# Nanobody design against a Bacillota HPt domain

The target is an HPt (histidine-containing phosphotransfer) domain-containing protein from Bacillota.

Target sequence: MSALLTDLRGRGCDIDSAMTRFLNNEEFYAKLYKKFVADPAFEGLGEALDTQDADLAFRHAHTLKGLTANMGLTPLYDLVVKIVEPLREGNCKPELKKIYDELMEQMKVYRILAARDGE

Starting nanobody, numbered sequentially along the chain: EVQLVESGGGLVKPGGSLRLSCAASGFTLSDFATAWFRQAPGKEREFVSAISWNGFKAYVDSVKGRFTISRDNAKNSLYLQMNSLRAEDTAVYYCAAGVTDPSGRRVNIYWGQGTLVTVSS

Backbone model:
């Protein structure tokens, strides 16, 4: 098992289910993981929350929900769900920005893991 | 019932081309990661190419530039276009998918029965 997958499992990610989804191909997972950490929906969500555009924020958050679920990134998925559900109702409250800030703080670590595995 | 059925294998000369097909049933192919693997006689099954649900494609280095993976969502089918074939491409080729059941609790890998590709002078 690669250092990336070992590190992600140690952070509470459901790597066993994710690896089965990726046909047990660690390189395939790692390549898509690197695209994931650079997904424009991360910045797009922040901008949409700042302008209180609930529809746009929902679309970005929903994209991140799907990506984190498929990649088995449980700690990130749990934060994204807390953003998605109020936005589904059209509620763009200021507390969502606090959850977003926690998400982006955690993303610093996930981006470091991507850079370290990428050489 | 999840099934994968490969076709399109055959005998071809070096430098030739073949197109493999994999018909999927019992699930929507574009919802999951799907792939081609191959197994030459006396060797372990090896990864060839994959396509993710969102269309990201990957290839083993030895086939890059020669093989192209694709899918047709309307036909629920996966394809492998193989060009510039070499003797070392001789193998049984398998279609595979990692399918999550509707509950989201189980993920299983499903395999087709395989199609033989022989590249020989």
């Amino acid at each position: 098992m690669s250092a990336l997958l070992t590190d992600l499992r140690g952070r509470g990610c459901d790597i066993d289910s994710a690896m089965t989804r990726f046909l047990n191909n660690e390189e395939f997972y790692a390549k898509l993981y690197k695209k994931f950490v650079a997904d424009p929906a991360f910045e797009g969500l922040g901008e949409a929350l700042d302008t209180q555009d609930a529809d746009l924020a929902f679309r970005h958050a929903h994209t991140l929900k799907g990506l984190t679920a498929n990649m088995g990134l449980t700690p990130l998925y749990d934060l994204v769900v807390k953003i998605v559900e109020p936005l589904r109702e059209g509620n763009c409250k200021p507390e969502l920005k606090k959850i977003y800030d926690e998400l982006m703080e955690q993303m610093k670590v996930y981006r470091i893991l991507a850079a370290r595995d990428g050489e | 019932e999840v099934q994968l059925v490969e076709s399109g294998g055959g005998l071809v000369k070096p430098g030739g081309s073949l197109r493999l097909s994999c018909a999927a049933s019992g699930f929507t192919l574009s919802d999951f990661a799907t792939a081609w693997f191959r197994q030459a006689p006396g060797k372990e099954r090896e990864f060839v190419s994959a396509i993710s649900w969102n269309g990201f494609k990957a290839y083993v280095d030895s086939v890059k530039g020669r093989f192209t993976i694709s899918r047709d969502n309307a036909k629920n089918s996966l394809y492998l276009q193989m060009n510039s074939l070499r003797a070392e491409d001789t193998a049984v080729y398998y279609c595979a998918a990692g399918v999550t059941d509707p509950s989201g609790r189980r993920v299983n890998i499903y395999w087709g029965q395989g199609t033989l590709v022989t590249v020989s002078s």

Every structure and ranking here is a computer prediction of binding, and none has been measured.

## Trp53 to Tyr

Trp53, in the binder's CDR2 loop, rests against the target's Phe22, Leu32 and Asn70. What does a smaller aromatic side chain with a hydroxyl do here?

Result: The design ranks worse than the starting nanobody, which remains the parent sequence. No reliable binding pose emerges. Tyrosine may cover less of this largely nonpolar patch, or its hydroxyl may be awkward to bury.

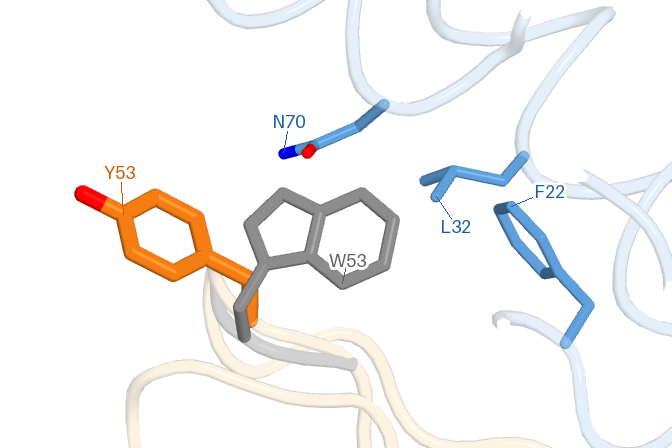
Trp53 to Tyr on the parent's pose, with the old side chain gray, the new one orange, and target Phe22, Leu32 and Asn70 blue. The close-ups each come from a single predicted structure, whose polar contacts are dashed; only those that persist from model to model count as bonds in the text.

## Phe56 to Arg

Also in CDR2, Phe56 lies against the target's Phe28, Lys31, Leu32 and Lys35. How does a long, positively charged side chain compare with the ring?

Result: It ranks far worse, and the binder's placement becomes uncertain. Arginine probably gives up nonpolar packing while bringing positive charge toward the target's lysines.

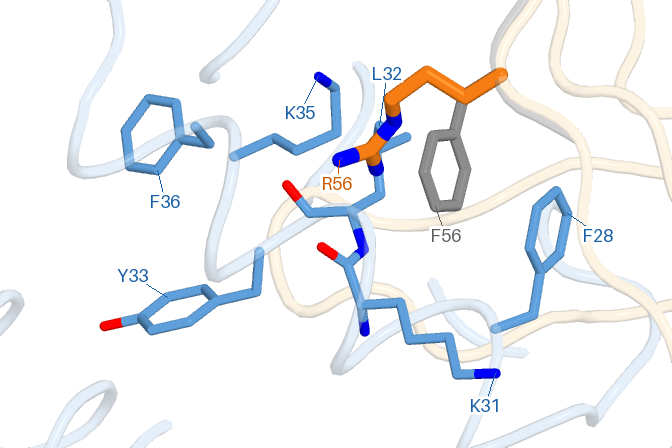
Phe56 to Arg on the parent's pose, with target Phe28, Lys31, Leu32 and Lys35.

## Ala97 to Tyr

Ala97, at the base of the binder's CDR3, only grazes the target's Leu23. What happens when its methyl group becomes a large aromatic side chain?

Result: The design ranks far worse, with no dependable pose to inspect. One possibility is that the base of the loop has no room for a ring.

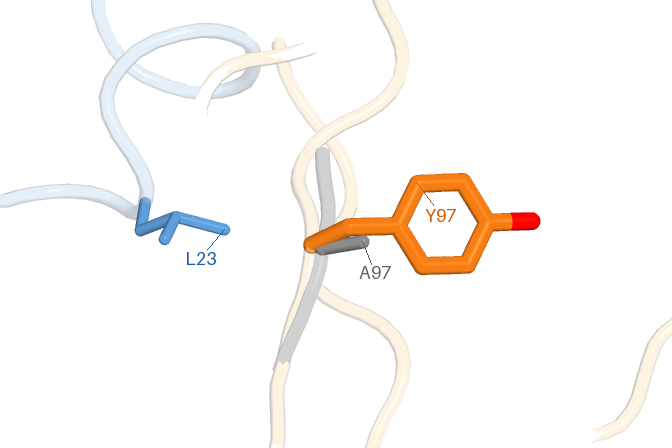
Ala97 to Tyr on the parent's pose, beside target Leu23.

## Ile109 to Phe

Further along CDR3, Ile109 sits against the target's Thr20 and Leu23. Phenylalanine is also nonpolar, but larger and flatter. Does shape matter here?

Result: Phenylalanine ranks far worse and leaves the complex poorly defined. The branched isoleucine may fit around Leu23 in a way that a rigid ring cannot.

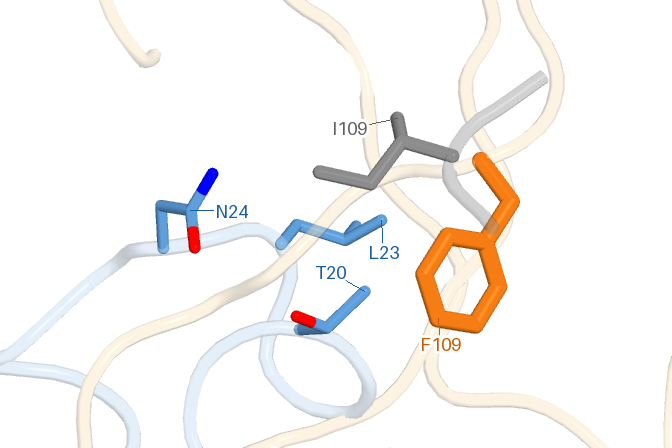
Ile109 to Phe on the parent's pose, with target Thr20, Leu23 and Asn24.

## Trp53 to Leu

The binder's Trp53 presents a broad ring system to the target's Phe22, Leu32 and Asn70. How does leucine, nonpolar but without a ring, fare there?

Result: This design ranks far worse and has no trustworthy pose. The drop exceeds that with tyrosine, suggesting that a flat aromatic face matters beyond nonpolar character alone.

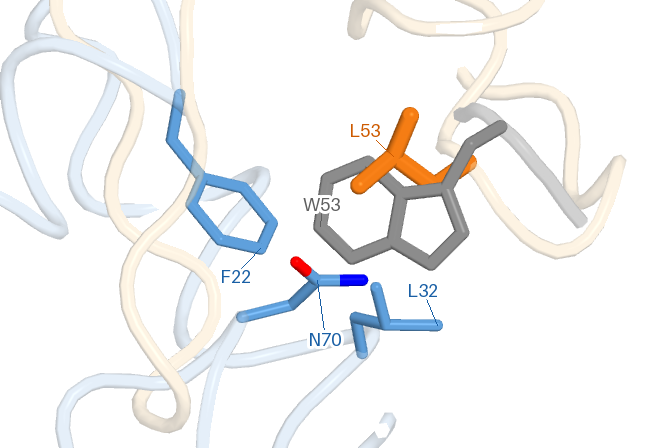
Trp53 to Leu on the parent's pose, with target Phe22, Leu32 and Asn70.

## Phe56 to Lys

The binder's Phe56 meets the target's Phe28, Lys31, Leu32 and Lys35. What about lysine, a flexible hydrocarbon chain with a charged tip?

Result: Lysine ranks far worse, with no clear docking arrangement. Like arginine, it both removes the ring and adds positive charge, so lost packing and repulsion are plausible causes that cannot be separated.

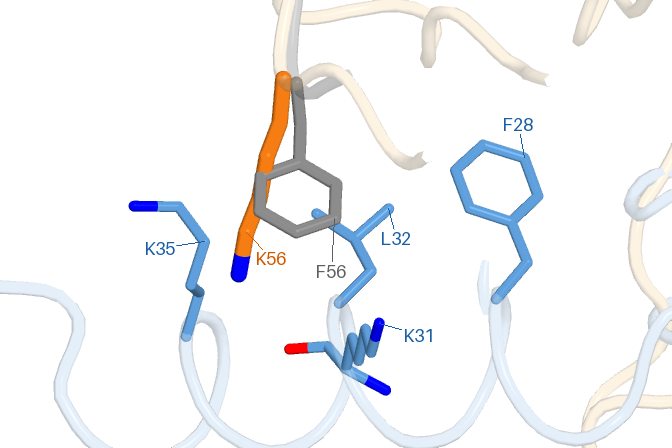
Phe56 to Lys on the parent's pose, with target Phe28, Lys31, Leu32 and Lys35.

## Gly98 to Val

Gly98, in CDR3, makes only faint contact with the target's Thr20, Arg21 and Leu23. What follows from giving it a branched, nonpolar side chain?

Result: The design ranks far worse, and its pose is unreliable. Valine branches next to the backbone, where it may crowd the target or distort the loop.

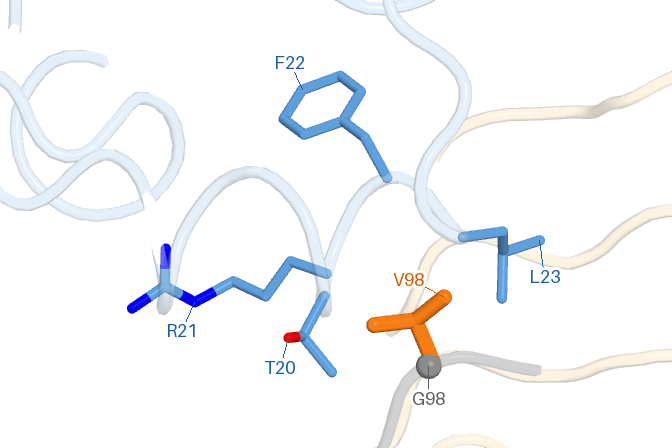
Gly98 to Val on the parent's pose, with target Thr20, Arg21, Phe22 and Leu23.

## Gly98 to Gln

The same binder glycine, skimming the target's Thr20, Arg21 and Leu23, now becomes glutamine. How does a longer, flexible side chain that can form hydrogen bonds compare?

Result: It also ranks far worse than the parent sequence, without a convincing pose. Since polar and nonpolar replacements both suffer, size is the likelier problem.

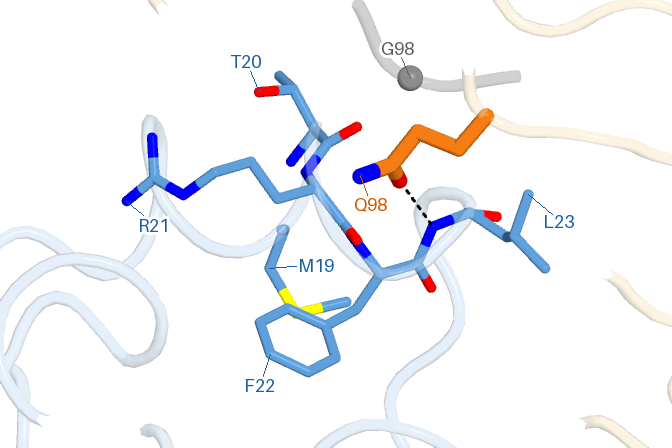
Gly98 to Gln, with the target stretch from Met19 to Leu23.

## Leu29 to Ile

Leu29, in the binder's CDR1, has no consistent contact with the target. Isoleucine has the same atoms, branched differently. Does the ranking move, and if so, which way?

Result: The design ranks better, and Ile29 joins the parent sequence. It makes no steady contact with the target either, so the contacts do not explain the gain. An indirect effect on loop shape is possible.

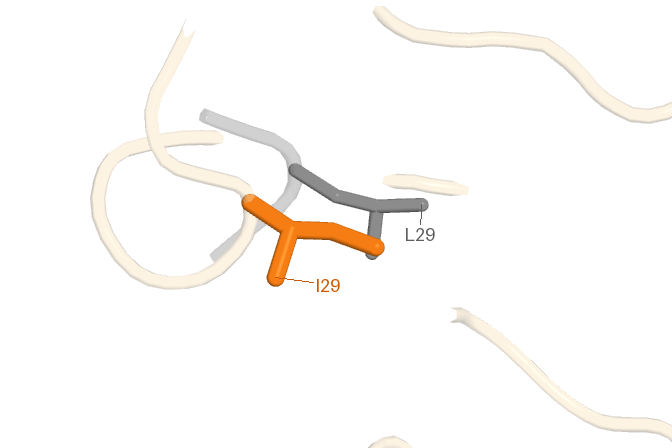
Leu29 to Ile, with no target residue near enough to be drawn.

## Ala96 to Ser

Ala96, at the start of CDR3, lightly brushes the target's Leu23. What is the effect of adding just a hydroxyl?

Result: Serine ranks far worse than the new parent sequence, and the binder cannot be placed with confidence. The hydroxyl may land in a tight, nonpolar space without a hydrogen-bond partner.

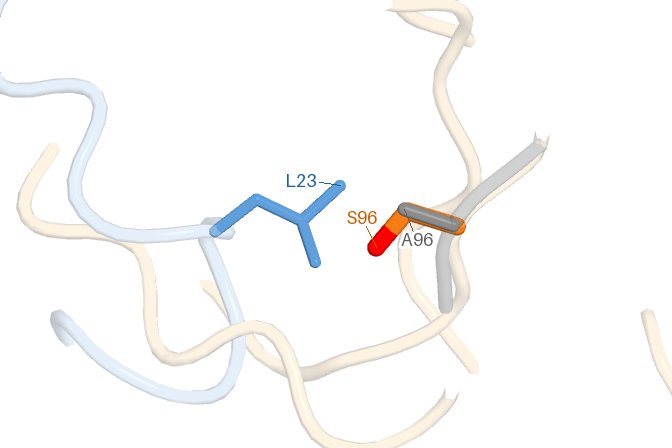
Ala96 to Ser on the parent's pose, beside target Leu23.

## Ala35 to Ile

At the end of CDR1, Ala35 is just within reach of the target's Leu23. How does a larger hydrocarbon side chain do next to that leucine?

Result: The design ranks far worse and yields no reliable pose. Although the chemistry matches, isoleucine may be too bulky to fit among the neighboring binder residues.

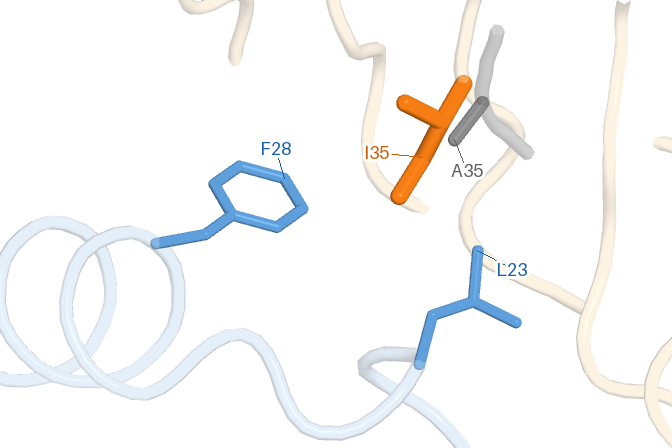
Ala35 to Ile, with target Leu23 and Phe28.

## Gly98 to Ala

The binder's Gly98 still only grazes the target's Thr20, Arg21 and Leu23. What does a single methyl group do at this position?

Result: Alanine ranks better and is carried forward with Ile29. It nestles against the target's Arg21 and Leu23, apparently filling a space too small for valine or glutamine, and it may also stiffen the loop. The gain comes even though the binder's Asp61 now lies near the target's Glu27, another negative charge.

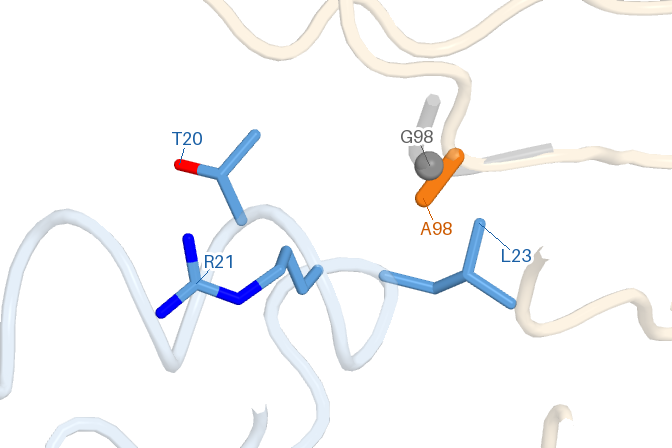
Gly98 to Ala, with target Thr20, Arg21 and Leu23.

## Ala96 to Tyr

Back at the start of CDR3, Ala96 has only marginal contact with the target's Leu23. How does an aromatic ring fare in its place?

Result: Tyrosine ranks far worse, leaving the docking uncertain. Together with serine, this suggests a confined site that takes neither added polarity nor bulk easily.

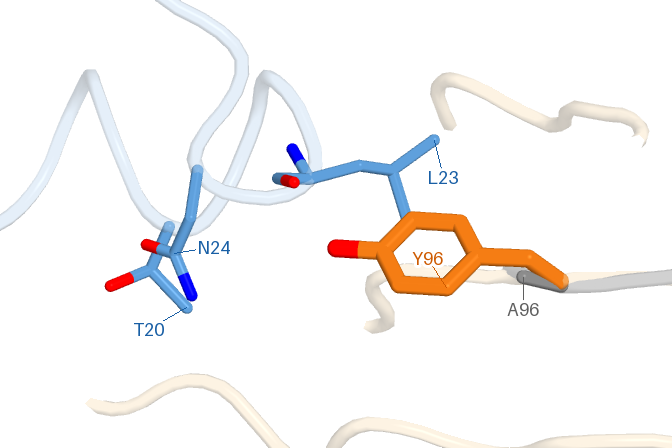
Ala96 to Tyr on the parent's pose, with target Thr20, Leu23 and Asn24.

## Ala98 to Met

The binder's Ala98 now rests on the target's Arg21 and Leu23. What happens when it is extended to methionine, which is nonpolar, flexible and unbranched?

Result: The longer side chain ranks far worse and gives no dependable pose. All the changes at this position fit a space with room for a methyl group and little more.

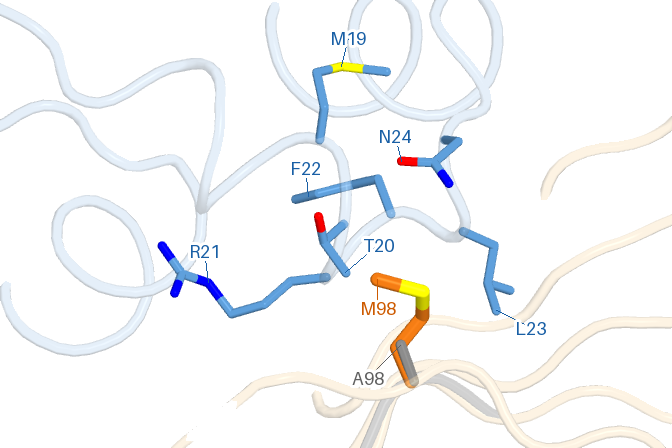
Ala98 to Met on the parent's pose, with the target stretch from Met19 to Asn24.

## Trp53 to Phe

In the current parent sequence, Trp53 touches the target's Leu67 as well as Phe22, Leu32 and Asn70. How does a plain phenyl ring compare?

Result: The design ranks about the same, and the parent sequence keeps Trp53. Phe53 holds on to the target's Leu67 and Asn70 and gains Gly66, but leaves Phe22 and Leu32. The binder's Phe56 also loses contact with the target's Phe28. Given tyrosine and leucine, both tried in an earlier parent sequence, the site seems to favor an aromatic face without a hydroxyl.

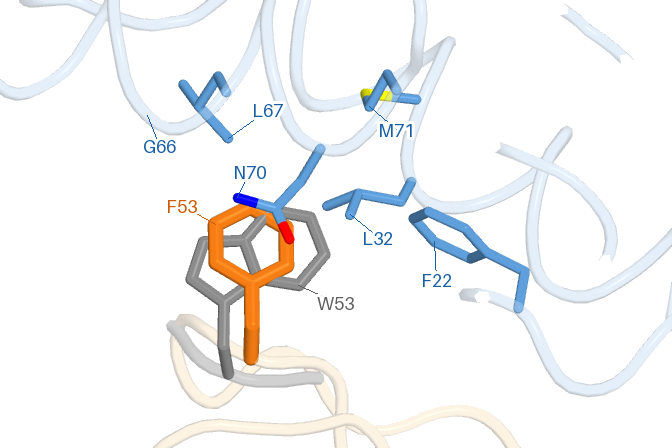
Trp53 to Phe, with target Phe22, Leu32, Gly66, Leu67, Asn70 and Met71.

## Ala97 to Ile

Ala97 of CDR3 scarcely reaches the target's Leu23. What about isoleucine, which is smaller than tyrosine and entirely nonpolar?

Result: Isoleucine ranks far worse, with no well-defined complex. Aromatic and aliphatic replacements both fare poorly here, which points to limited room at the base of the loop.

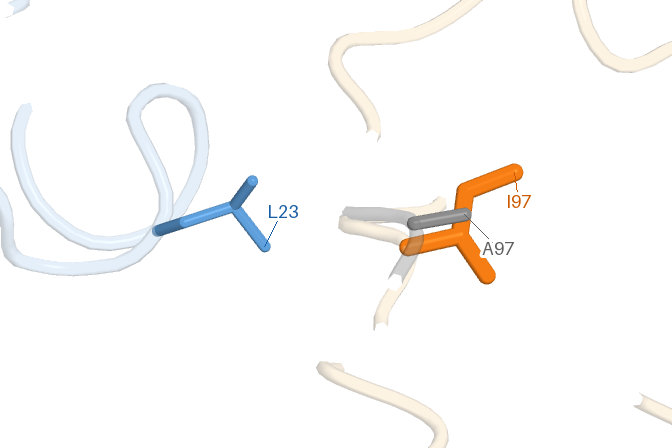
Ala97 to Ile, beside target Leu23.

## Ala58 to Tyr

Ala58, in the binder's CDR2, sits against the target's Phe28. What does a large ring tipped with a hydroxyl do here?

Result: This design ranks far better and becomes the parent sequence. Tyr58 keeps the contact with Phe28, lies along the target's Glu27 and Lys31, and forms a hydrogen bond to Glu27. The close approach between the binder's Asp61 and that glutamate also disappears. There seems to be room here for a ring to cover more surface and reach a polar partner, though packing, hydrogen bonding and reduced repulsion could each contribute.

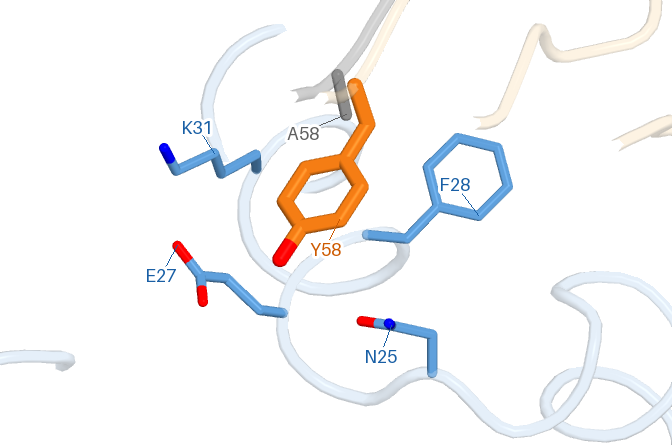
Ala58 to Tyr, with target Asn25, Glu27, Phe28 and Lys31.

## Ala33 to Lys

Ala33, in CDR1, also contacts the target's Phe28. How does a long, charged side chain fare at this position?

Result: Lysine ranks far worse, and the pose becomes doubtful. It probably forces both length and charge into a snug, nonpolar contact.

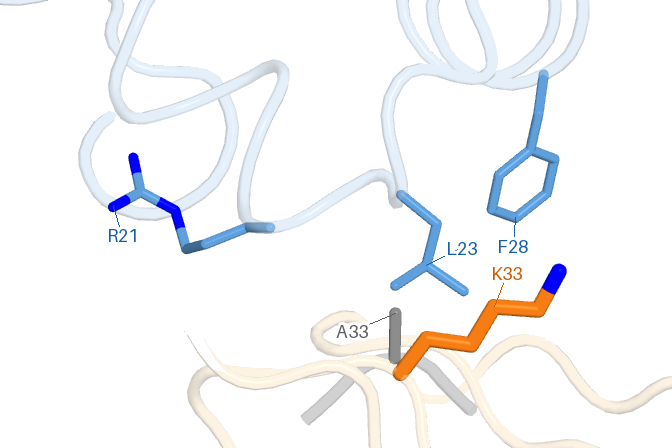
Ala33 to Lys, with target Arg21, Leu23 and Phe28.

## Ala33 to Trp

The binder's Ala33 offers a methyl group to the ring of the target's Phe28. What if it offers tryptophan's aromatic surface instead?

Result: The design ranks far worse, with no credible pose. Because an uncharged ring suffers as lysine does, lack of space is the simplest shared explanation.

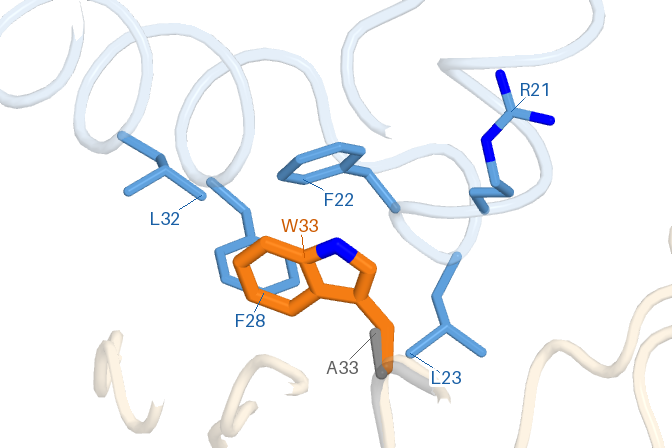
Ala33 to Trp on the parent's pose, with target Arg21, Phe22, Leu23, Phe28 and Leu32.

## The final design and what the target wants

The best design overall carries Leu29 to Ile, Gly98 to Ala and Ala58 to Tyr. It ranks far better than the starting nanobody, and its interface is predicted with confidence.

Final sequence: EVQLVESGGGLVKPGGSLRLSCAASGFTISDFATAWFRQAPGKEREFVSAISWNGFKYYVDSVKGRFTISRDNAKNSLYLQMNSLRAEDTAVYYCAAAVTDPSGRRVNIYWGQGTLVTVSS

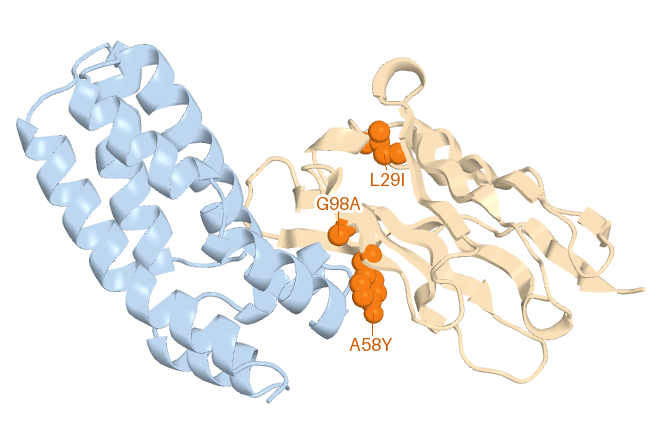
The whole final complex, with the target pale blue, the binder pale orange and the side chains that differ from the start as orange spheres.

The predictions favor aromatic side chains in CDR2. Binder position 53 suits tryptophan or phenylalanine, near the target's Leu67 and Asn70. Phe56 covers the target's Phe28, Lys31, Leu32 and Lys35, while Tyr58 combines ring packing with a hydrogen bond to the target's Glu27. The binder's small Ala33, Ala50 and Ser52 complete the surface around Phe28.

Around the target's Thr20, Arg21 and Leu23, the predictions favor aliphatic side chains in CDR3, with alanine at 98 and isoleucine at 109. The binder's Val107 and framework Phe37 share this patch, and its Phe47 meets the target's Asn25, though none of these is varied. Isoleucine is preferred to leucine at binder position 29, without any steady contact.

The changes to avoid, by these predictions, are positive residues at 56, leucine or tyrosine at 53, phenylalanine at 109, and side chains larger than alanine at 33, 35, 96, 97 and 98, where every one tried ranks far worse. A light contact need not mean spare room: among the alanines enlarged here, only position 58 benefits.